User: Which surface of the target does this antibody Fv cover? The target is a polyketide cyclase/dehydrase/lipid transport protein from Alteromonadales, or possibly one domain of it.

Target: MEFSIVSSISNNSLRFSSLEPEYVTVDLSGVVSASVRVCTYTDENGISNWLNKLASFSKPWKSVIEWQSLESQFSISATCSSLGEVRLSFQLSDMHGHPEEWHVTSSILTDFGQLPVLAKQAERFFNHART

Starting antibody: VH: QVQLQESGPGLVAPSQSLSITCTVSGFSLTRYSVNWVRQPPGKGLEWLGMIKPNGDKIYNSALKSRLSISKDNSKSQVFLKMNSLHTDDTARYYCARSNGSVIVYWGQGTTVTVSS VL: DIVLTQSPASLSASVGETVTITCRASGNIRGFLAWYQQKQGKSPQLLVYYADDLEDGVPSRFSGSGSGTQYSLKINSLQPDDFGSYYCQHFLNTSTFGGGTKLEIK

Modelled complex:
Amino acid sequence: MEFSIVSSISNNSLRFSSLEPEYVTVDLSGVVSASVRVCTYTDENGISNWLNKLASFSKPWKSVIEWQSLESQFSISATCSSLGEVRLSFQLSDMHGHPEEWHVTSSILTDFGQLPVLAKQAERFFNHART
Amino acid sequence: QVQLQESGPGLVAPSQSLSITCTVSGFSLTRYSVNWVRQPPGKGLEWLGMIKPNGDKIYNSALKSRLSISKDNSKSQVFLKMNSLHTDDTARYYCARSNGSVIVYWGQGTTVTVSS
Amino acid sequence: DIVLTQSPASLSASVGETVTITCRASGNIRGFLAWYQQKQGKSPQLLVYYADDLEDGVPSRFSGSGSGTQYSLKINSLQPDDFGSYYCQHFLNTSTFGGGTKLEIK
């Protein structure tokens, strides 16, 4: 079972898979490829709740709305233009404190009108292991 | 300047296929979605579908079995094909650009008549 | 599929009057609604997006409102240039237009 956020303008995507009680695998695909196992301890529904918050607005919001994992392997923020152009900016990182520590920063564009669908898909994915 | 211009066959026989080309300028099809909308004479607007910058398509569910939307990014062209035409498909056909999910820029439209 | 029902289908009013056009959705569209004006022989023009945000260049005598399943477009102090047809459109996932409202100036 998996959940993906696919860019409306390119083949870039974030894929969430291999859901475990305290972990999820996050894959960036497209021009750049990266993979990290993200610790979700203390906030295992955090990504789903963040998407639900974005989907709850009746019109484009004006702030930056963000979430990050406990160990900072994954952080993501969302901005929205007045016409509903959504930018999801994120960082994947791993090997913290190791000489080969790495970071990848990128973005995925989507639409305000698609956020309810994304939130529903994320809810199904992150809740499937509990039922 | 953002411009969209539709070009179609004018007259088409029933049961045949309709092909319309939308030629765009002032923006890239790799950045913005394009919608197709039609308007029968004296009637309201009907959304037909859209193609996203990445090539994904969404269709009006009532018409999706007869519709195909495609594009050529390098030629700045979007294509609408509709099969199995009926006289009820007589309309002015528009292409229109979205910013996000909101349609902002419209072409002039092209009239297609489906008649024997 | 969400159906939009506009009322009235047609309306006659005098210059200077205030009119309200309504758009009812068959399901909750969460404010994902736009209004368009179409003058005779012309393409539609965006007036309002996300229920109540005016497009740049649209006179402030136009206003949108509503939430859930009930939406309205209000035109204060009608001008001769305001006659034509008005359409609501939802854009939650897919898209649908309302049936339209023809506004004629007396």
């Amino acid at each position: 079972m998996e959940f993906s956020i696919v860019s409306s303008i390119s083949n870039n995507s974030l894929r969430f898979s291999s859901l475990e009680p305290e972990y999820v695998t996050v894959d960036l695909s497209g021009v750049v490829s990266a993979s990290v196992r993200v610790c979700t301890y203390t906030d295992e529904n955090g990504i789903s709740n963040w998407l639900n918050k974005l989907a709850s607005f009746s019109k484009p919001w004006k702030s930056v709305i963000e979430w990050q994992s406990l160990e900072s392997q994954f952080s993501i923020s969302a901005t929205c233009s007045s016409l509903g152009e959504v930018r999801l900016s994120f960082q994947l990182s791993d090997m913290h404190g190791h000489p080969e520590e790495w970071h990848v920063t990128s973005s995925i564009l989507t639409d305000f009108g698609q956020l309810p669908v994304l939130a529903k898909q994320a809810e199904r994915f992150f809740n499937h292991a509990r039922t | 300047q953002v411009q969209l211009q539709e070009s179609g066959p004018g007259l088409v026989a029933p049961s045949q296929s309709l092909s319309i080309t939308c030629t765009v300028s002032g923006f890239s099809l790799t950045r913005y979605s394009v919608n197709w909308v039609r308007q029968p004479p004296g009637k309201g607007l009907e959304w037909l579908g859209m193609i996203k910058p990445n090539g994904d398509k969404i269709y009006n569910s009532a018409l999706k079995s007869r519709l195909s939307i495609s594009k050529d990014n390098s030629k700045s062209q979007v294509f609408l094909k509709m099969n199995s035409l009926h006289t009820d498909d007589t309309a002015r056909y528009y292409c229109a650009r979205s910013n996000g999910s909101v349609i902002v820029y419209w072409g002039q439209g092209t009239t297609v008549t489906v008649s024997s | 599929d969400i159906v939009l029902t506009q009322s009235p289908a047609s309306l006659s009013a005098s210059v200077g009057e205030t009119v309200t056009i309504t758009c009812r959705a068959s399901g909750n569209i969460r404010g994902f609604l736009a209004w368009y004006q179409q003058k005779q022989g012309k393409s539609p023009q965006l007036l309002v997006y996300y229920a109540d945000d005016l497009e740049d260049g649209v006179p402030s005598r136009f206003s949108g409102s509503g939430s859930g399943t009930q939406y309205s477009l209000k035109i204060n102090s009608l001008q001769p240039d305001d006659f034509g047809s008005y359409y609501c459109q939802h854009f939650l996932n897919t898209s649908t237009f309302g049936g339209g409202t023809k506004l004629e100036i007396k």

Expert: The patch takes in the target's loop residues S8 to S10, S58 to P60, S82 and L83, the strand residues G84, E85, L109 and D111, and the helical residues F112, G113 and P116. All structures and outcomes here are computed, with nothing measured. Numbering runs sequentially along each chain, so it may differ from standard antibody schemes.

User: Relative to the starting design, would VH N99D be expected to raise or lower binding?

Expert: Raise it, most likely. The starting antibody has no reliable placement on the target, whereas this variant settles with D99, in CDR-H3, against the target's L83. An acid has no obvious attraction to a leucine, so that contact explains little. This variant becomes the baseline.

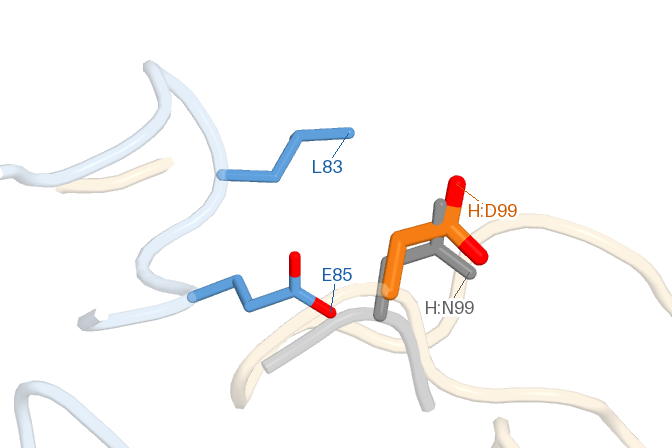
VH N99D is shown near target L83 and E85, with the old side chain gray, the new one orange and target residues blue. Only one of the repeated predictions is pictured each time, with dashes for its possible hydrogen bonds; only those that persist from model to model count as bonds in the text.

User: Would VL D52Q with VL L92N strengthen the predicted grip?

Expert: No, predicted binding stays roughly where it was. D52 in CDR-L2 forms a salt bridge with the target's K59, which the neutral glutamine only grazes. Position 92 in CDR-L3 brushes the target's G113 as either leucine or asparagine. The salt bridge seems dispensable, at least in this pairing. The baseline stays.

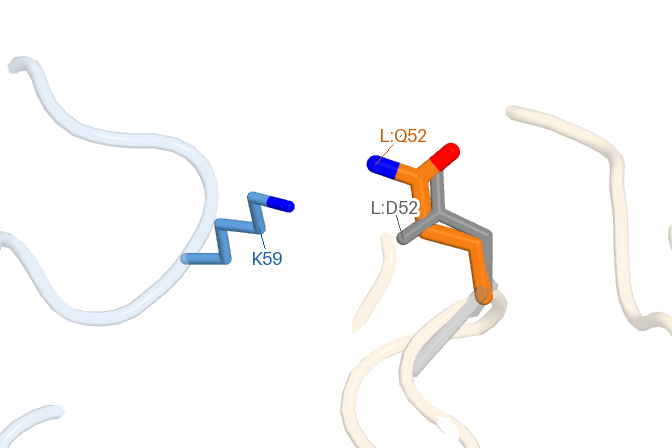
VL D52Q is shown beside target K59.

User: Would VH T30S with VH P53V be a gain or a loss?

Expert: A large predicted loss. In the baseline, P53 in CDR-H2 rests against the target's I9, and T30 in CDR-H1 just reaches the same residue. The variant has no dependable pose. Valine keeps the hydrophobic character but gives up the ring that restrains the backbone, which may matter, though either mutation could be responsible.

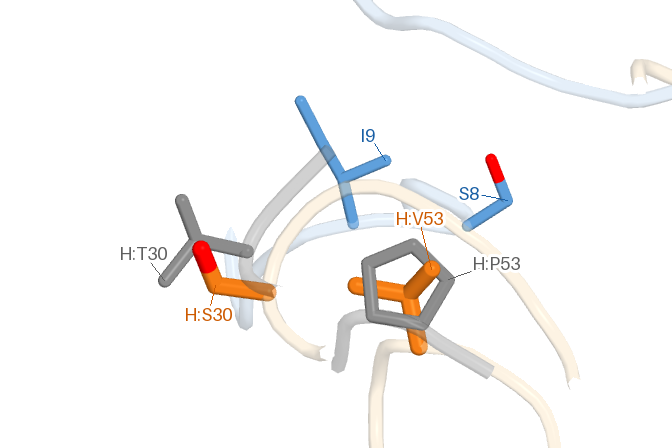
VH P53V and T30S are shown with target S8 and I9.

User: Would VH P53Y alone be expected to raise or lower binding?

Expert: Lower it sharply, most likely. The proline's contact with the target's I9 gives way to a complex that cannot be placed with confidence. This time the result belongs to position 53 alone. I infer that the spot suits a compact, rigid residue, and tyrosine offers neither proline's size nor its hold on the loop.

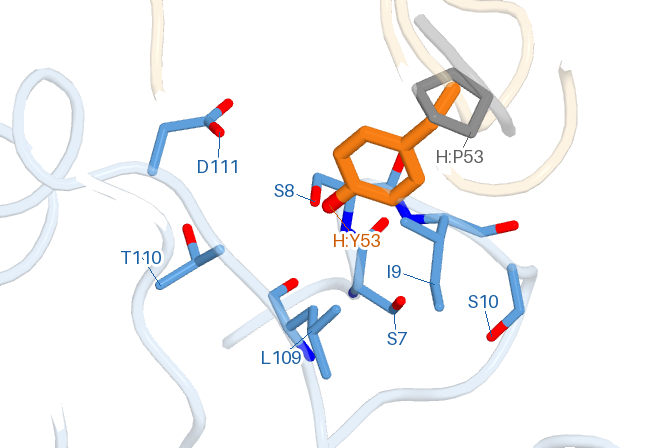
VH P53Y is laid onto the earlier design's pose, among target S7 to S10 and L109 to D111.

User: Would VH K52L with VL Y50K tighten the modelled hold?

Expert: No, it is predicted to weaken it greatly. VH K52 only skims the target's S8, D111 and Q114, but VL Y50, in CDR-L2, nestles among the target's K59, P60, L83 and F112. The variant has no settled pose. Replacing an aromatic ring with a positive charge beside a lysine and a nonpolar cluster is a plausible cause, although the VH mutation may contribute.

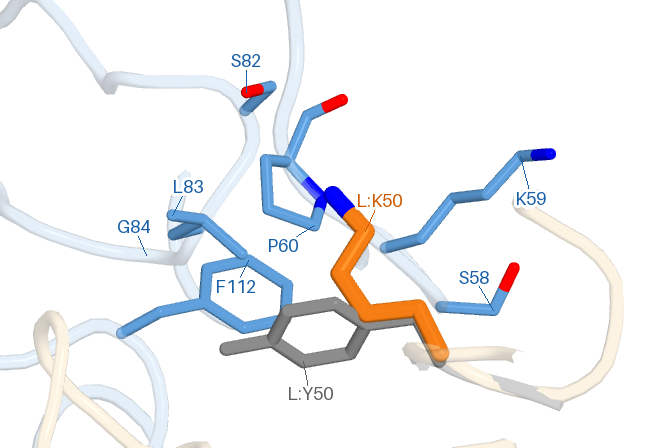
VL Y50K is laid onto the earlier design's pose, with target K59, P60, L83 and F112 among the residues drawn.

User: Is VL R30F with VL Y50W a gain or a loss?

Expert: A heavy loss in the prediction. R30 in CDR-L1 hydrogen-bonds to the backbone of the target's A55, which a phenylalanine side chain cannot do. Tryptophan keeps position 50 aromatic, but may be too large for the space the tyrosine fills. No convincing pose remains, and the two effects cannot be separated.

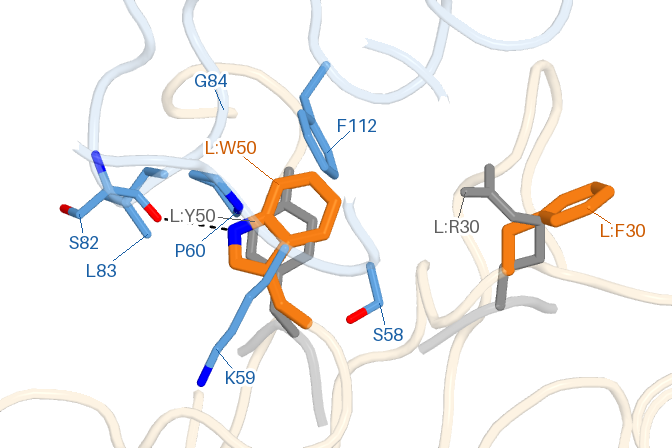
VL Y50W and R30F are shown, with target K59, P60, L83 and F112 among the residues drawn.

User: Which way would VH N54I be expected to move binding?

Expert: Down, most likely. N54 in CDR-H2 hydrogen-bonds to the backbone of the target's S7, pairs backbone to backbone with S8, and lies along S8, I9 and S10. Isoleucine instead touches the target's S10 and N11, without those bonds. In this baseline, nonpolar contact seems a poor trade for polar anchoring. The baseline is still the N99D variant.

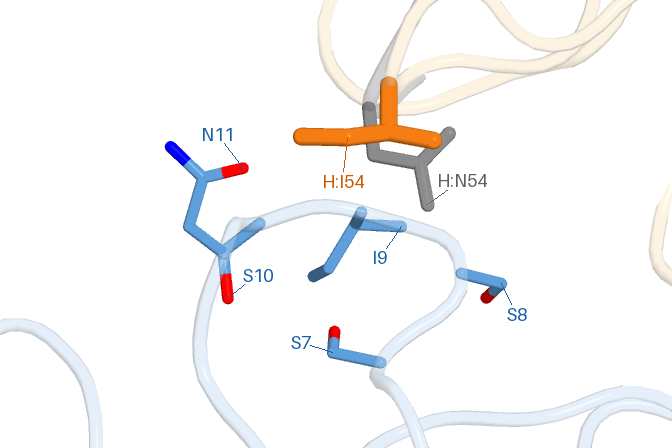
VH N54I is shown along target S7 to N11.

User: Would VH S33N with VL Y49H be expected to strengthen the grip?

Expert: Yes, the computed binding strengthens. VH position 33, in CDR-H1, has no lasting target contact before or after. VL Y49, a framework residue, leans on the target's L83, and histidine keeps that contact while also meeting S82 and hydrogen-bonding to its backbone. The smaller polar ring could explain the gain, but an indirect effect of N33 remains possible. Meanwhile, VH N54 loses its hydrogen bonds to the target's S7 and S8 and its close fit against S8. Both mutations enter the baseline.

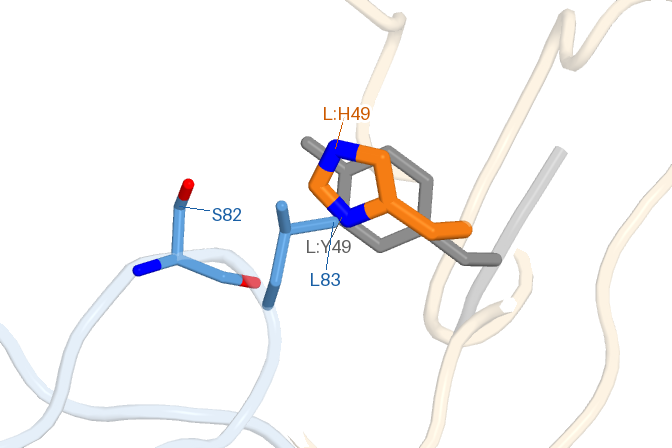
VL Y49H is shown with target S82 and L83.

User: Would VH T30W with VH V104M be a gain or a loss?

Expert: A predicted loss. Tryptophan at 30 only grazes the target's I9, as threonine does, and methionine at 104, in CDR-H3, meets the target's L83, as valine does. VH N54 even regains its bond to the target's S7 and sits closer to I9. The contacts do not explain the decline, and neither mutation is kept.

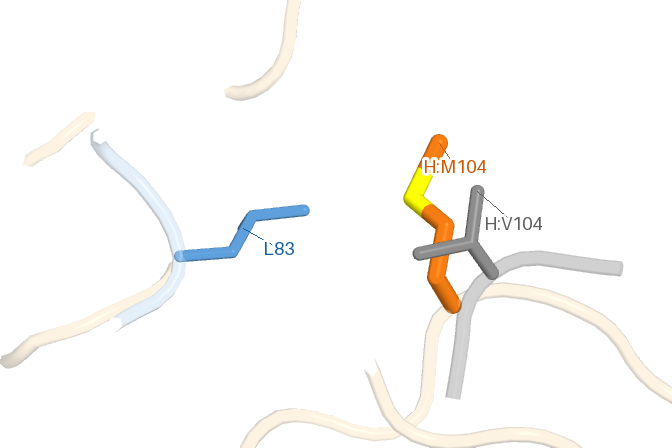
VH V104M is shown beside target L83.

User: Is VH P53M with VH G100H predicted to raise or lower binding?

Expert: Lower it a great deal, most likely. The variant gives up the proline against the target's I9 and adds a ring in CDR-H3, where G100 lightly touches the target's L83, G84, E85 and D111. Its placement becomes unreliable. Losing proline's rigidity could be enough, and histidine may also crowd the strands.

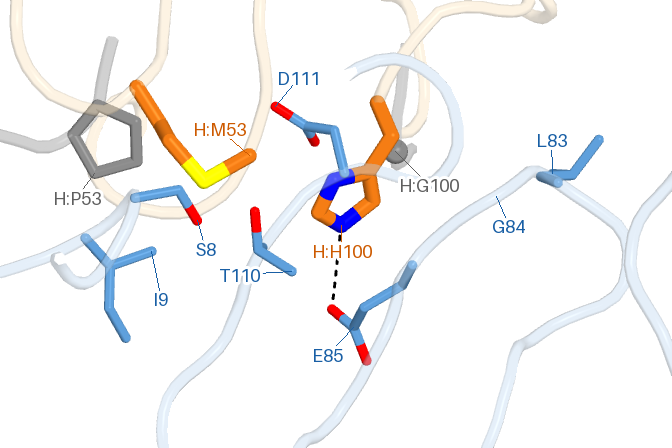
VH G100H and P53M are shown with target S8, I9, L83 to E85, T110 and D111.

User: Would VH N54I with VH G100S be expected to make the antibody hold more firmly?

Expert: Yes, a firmer hold is predicted. Where glycine makes only glancing contact, S100 fits against the target's G84 and hydrogen-bonds to both its backbone and D111. A small hydroxyl side chain suits such a close, polar spot. I54 now lies against the target's I9 and S10.

N54I is unfavorable in the earlier baseline, but here the asparagine has already lost its hydrogen bonds and only skims the target's S7 to S10, so replacing it may cost less. Neither mutation can take sole credit, and both join the baseline.

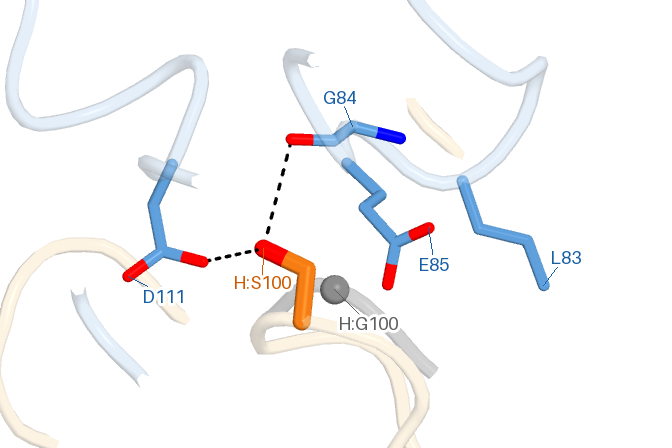
VH G100S is shown with target L83, G84, E85 and D111.

User: Is VH R31M with VH S100Y a gain or a loss?

Expert: A large loss, as modelled. R31 in CDR-H1 forms a salt bridge with the target's E85, while methionine contacts I9 instead. Tyrosine at 100 spreads over the target's G84, E85, T110 and D111, but lacks the serine's hydrogen bonds. The wider contact apparently fails to make up for the lost polar pairings.

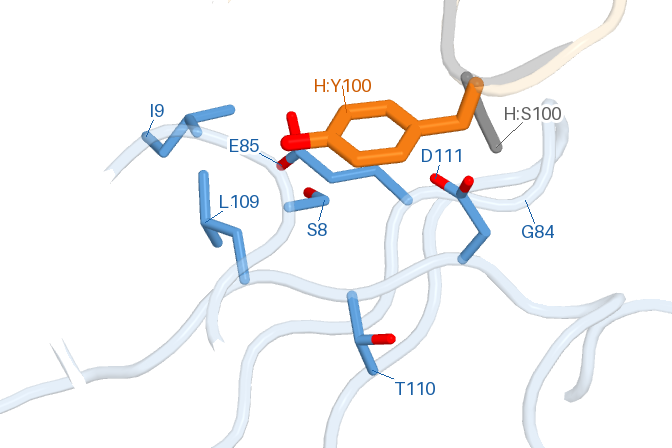
VH S100Y is shown with target S8, I9, G84, E85 and L109 to D111.

User: Would VH V34I with VH S100Y be expected to raise or lower binding?

Expert: Lower it steeply, most likely. Position 34 in CDR-H1 makes no stable target contact as either residue. Y100 covers the target's G84, E85 and D111 and hydrogen-bonds to E85, but again lacks the serine's bonds to G84 and D111. Since R31 is retained here, suspicion falls on the tyrosine common to both variants, although it is never tried alone.

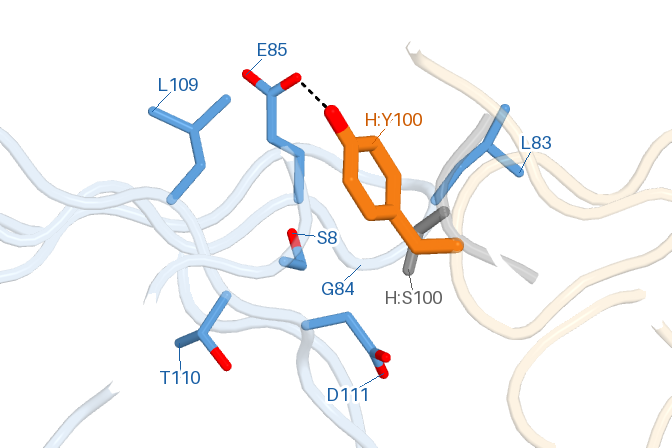
VH S100Y is shown with target S8, L83 to E85 and L109 to D111.

User: Would VL Y50N with VL D52Y strengthen the computed grip?

Expert: No, the predicted grip is far weaker. In this baseline, Y50 contacts the target's K59, P60, L83, G84 and F112 and hydrogen-bonds to the L83 backbone, while D52 pairs with K59. The variant cannot be positioned reliably. Because an earlier variant tolerates losing that salt bridge, removing the Y50 ring seems the likelier cause, though the added bulk at 52 could also interfere.

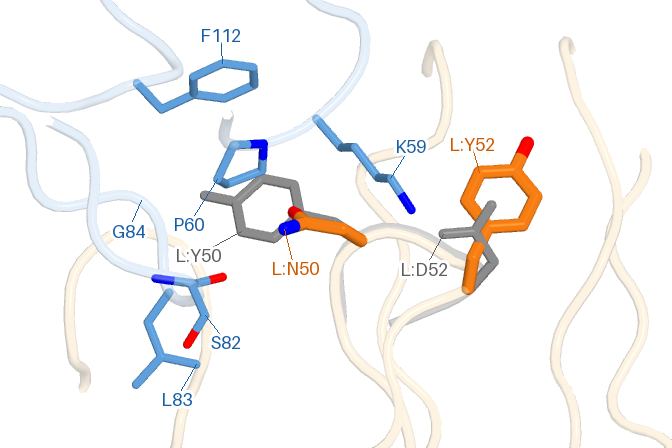
VL Y50N and D52Y are laid onto the earlier design's pose, with target K59, P60, S82 to G84 and F112.

User: Would VL L92G be a gain or a loss?

Expert: Neither one, by the prediction. Leucine makes no persistent target contact in this baseline, and neither does glycine. That fits the earlier tolerance of asparagine here and suggests this side chain contributes little. The baseline stays.

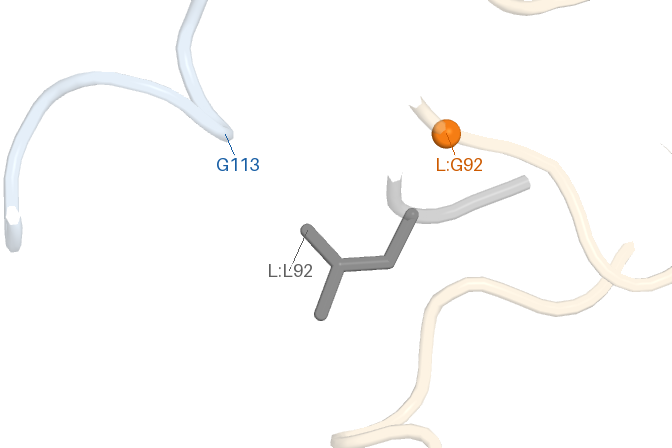
VL L92G is shown with target G113.

User: Which design comes out best overall?

Expert: The one carrying VH S33N, N54I, N99D and G100S with VL Y49H. Its predicted binding is far better than the start's, although the modelled interface is only moderately confident.

Final antibody: VH: QVQLQESGPGLVAPSQSLSITCTVSGFSLTRYNVNWVRQPPGKGLEWLGMIKPIGDKIYNSALKSRLSISKDNSKSQVFLKMNSLHTDDTARYYCARSDSSVIVYWGQGTTVTVSS VL: DIVLTQSPASLSASVGETVTITCRASGNIRGFLAWYQQKQGKSPQLLVHYADDLEDGVPSRFSGSGSGTQYSLKINSLQPDDFGSYYCQHFLNTSTFGGGTKLEIK

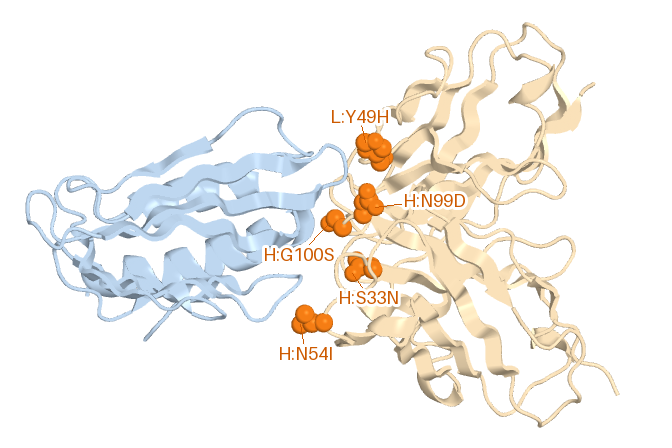
The whole final complex is shown with the target pale blue, the binder pale orange and side chains that differ from the start as orange spheres.

User: What does this target want from a binder?

Expert: The predictions favor surrounding the target's L83, here with VH D99, V102 and V104 and VL H49 and Y50. They favor tyrosine at VL 50, reaching the target's P60 and F112, and a small polar ring at VL 49 that can bond to the S82 backbone. VL F32 adds aromatic contact with the target's F112 and G113.

On the VH side, they favor a small hydroxyl side chain at 100 for the target's G84 and D111, and a rigid proline at 53 against I9. The choice at VH 54 seems to depend on whether asparagine can keep its hydrogen bonds. Opposite charges complete the interface, with VH R31 meeting the target's E85 and VL D52 and D53 meeting K59, though D52 appears less essential and VL 92 is permissive.

The predictions argue against replacing VH P53 or VL Y50 and against bulky rings at VH 100, with the caution that only P53Y shows such a penalty in isolation.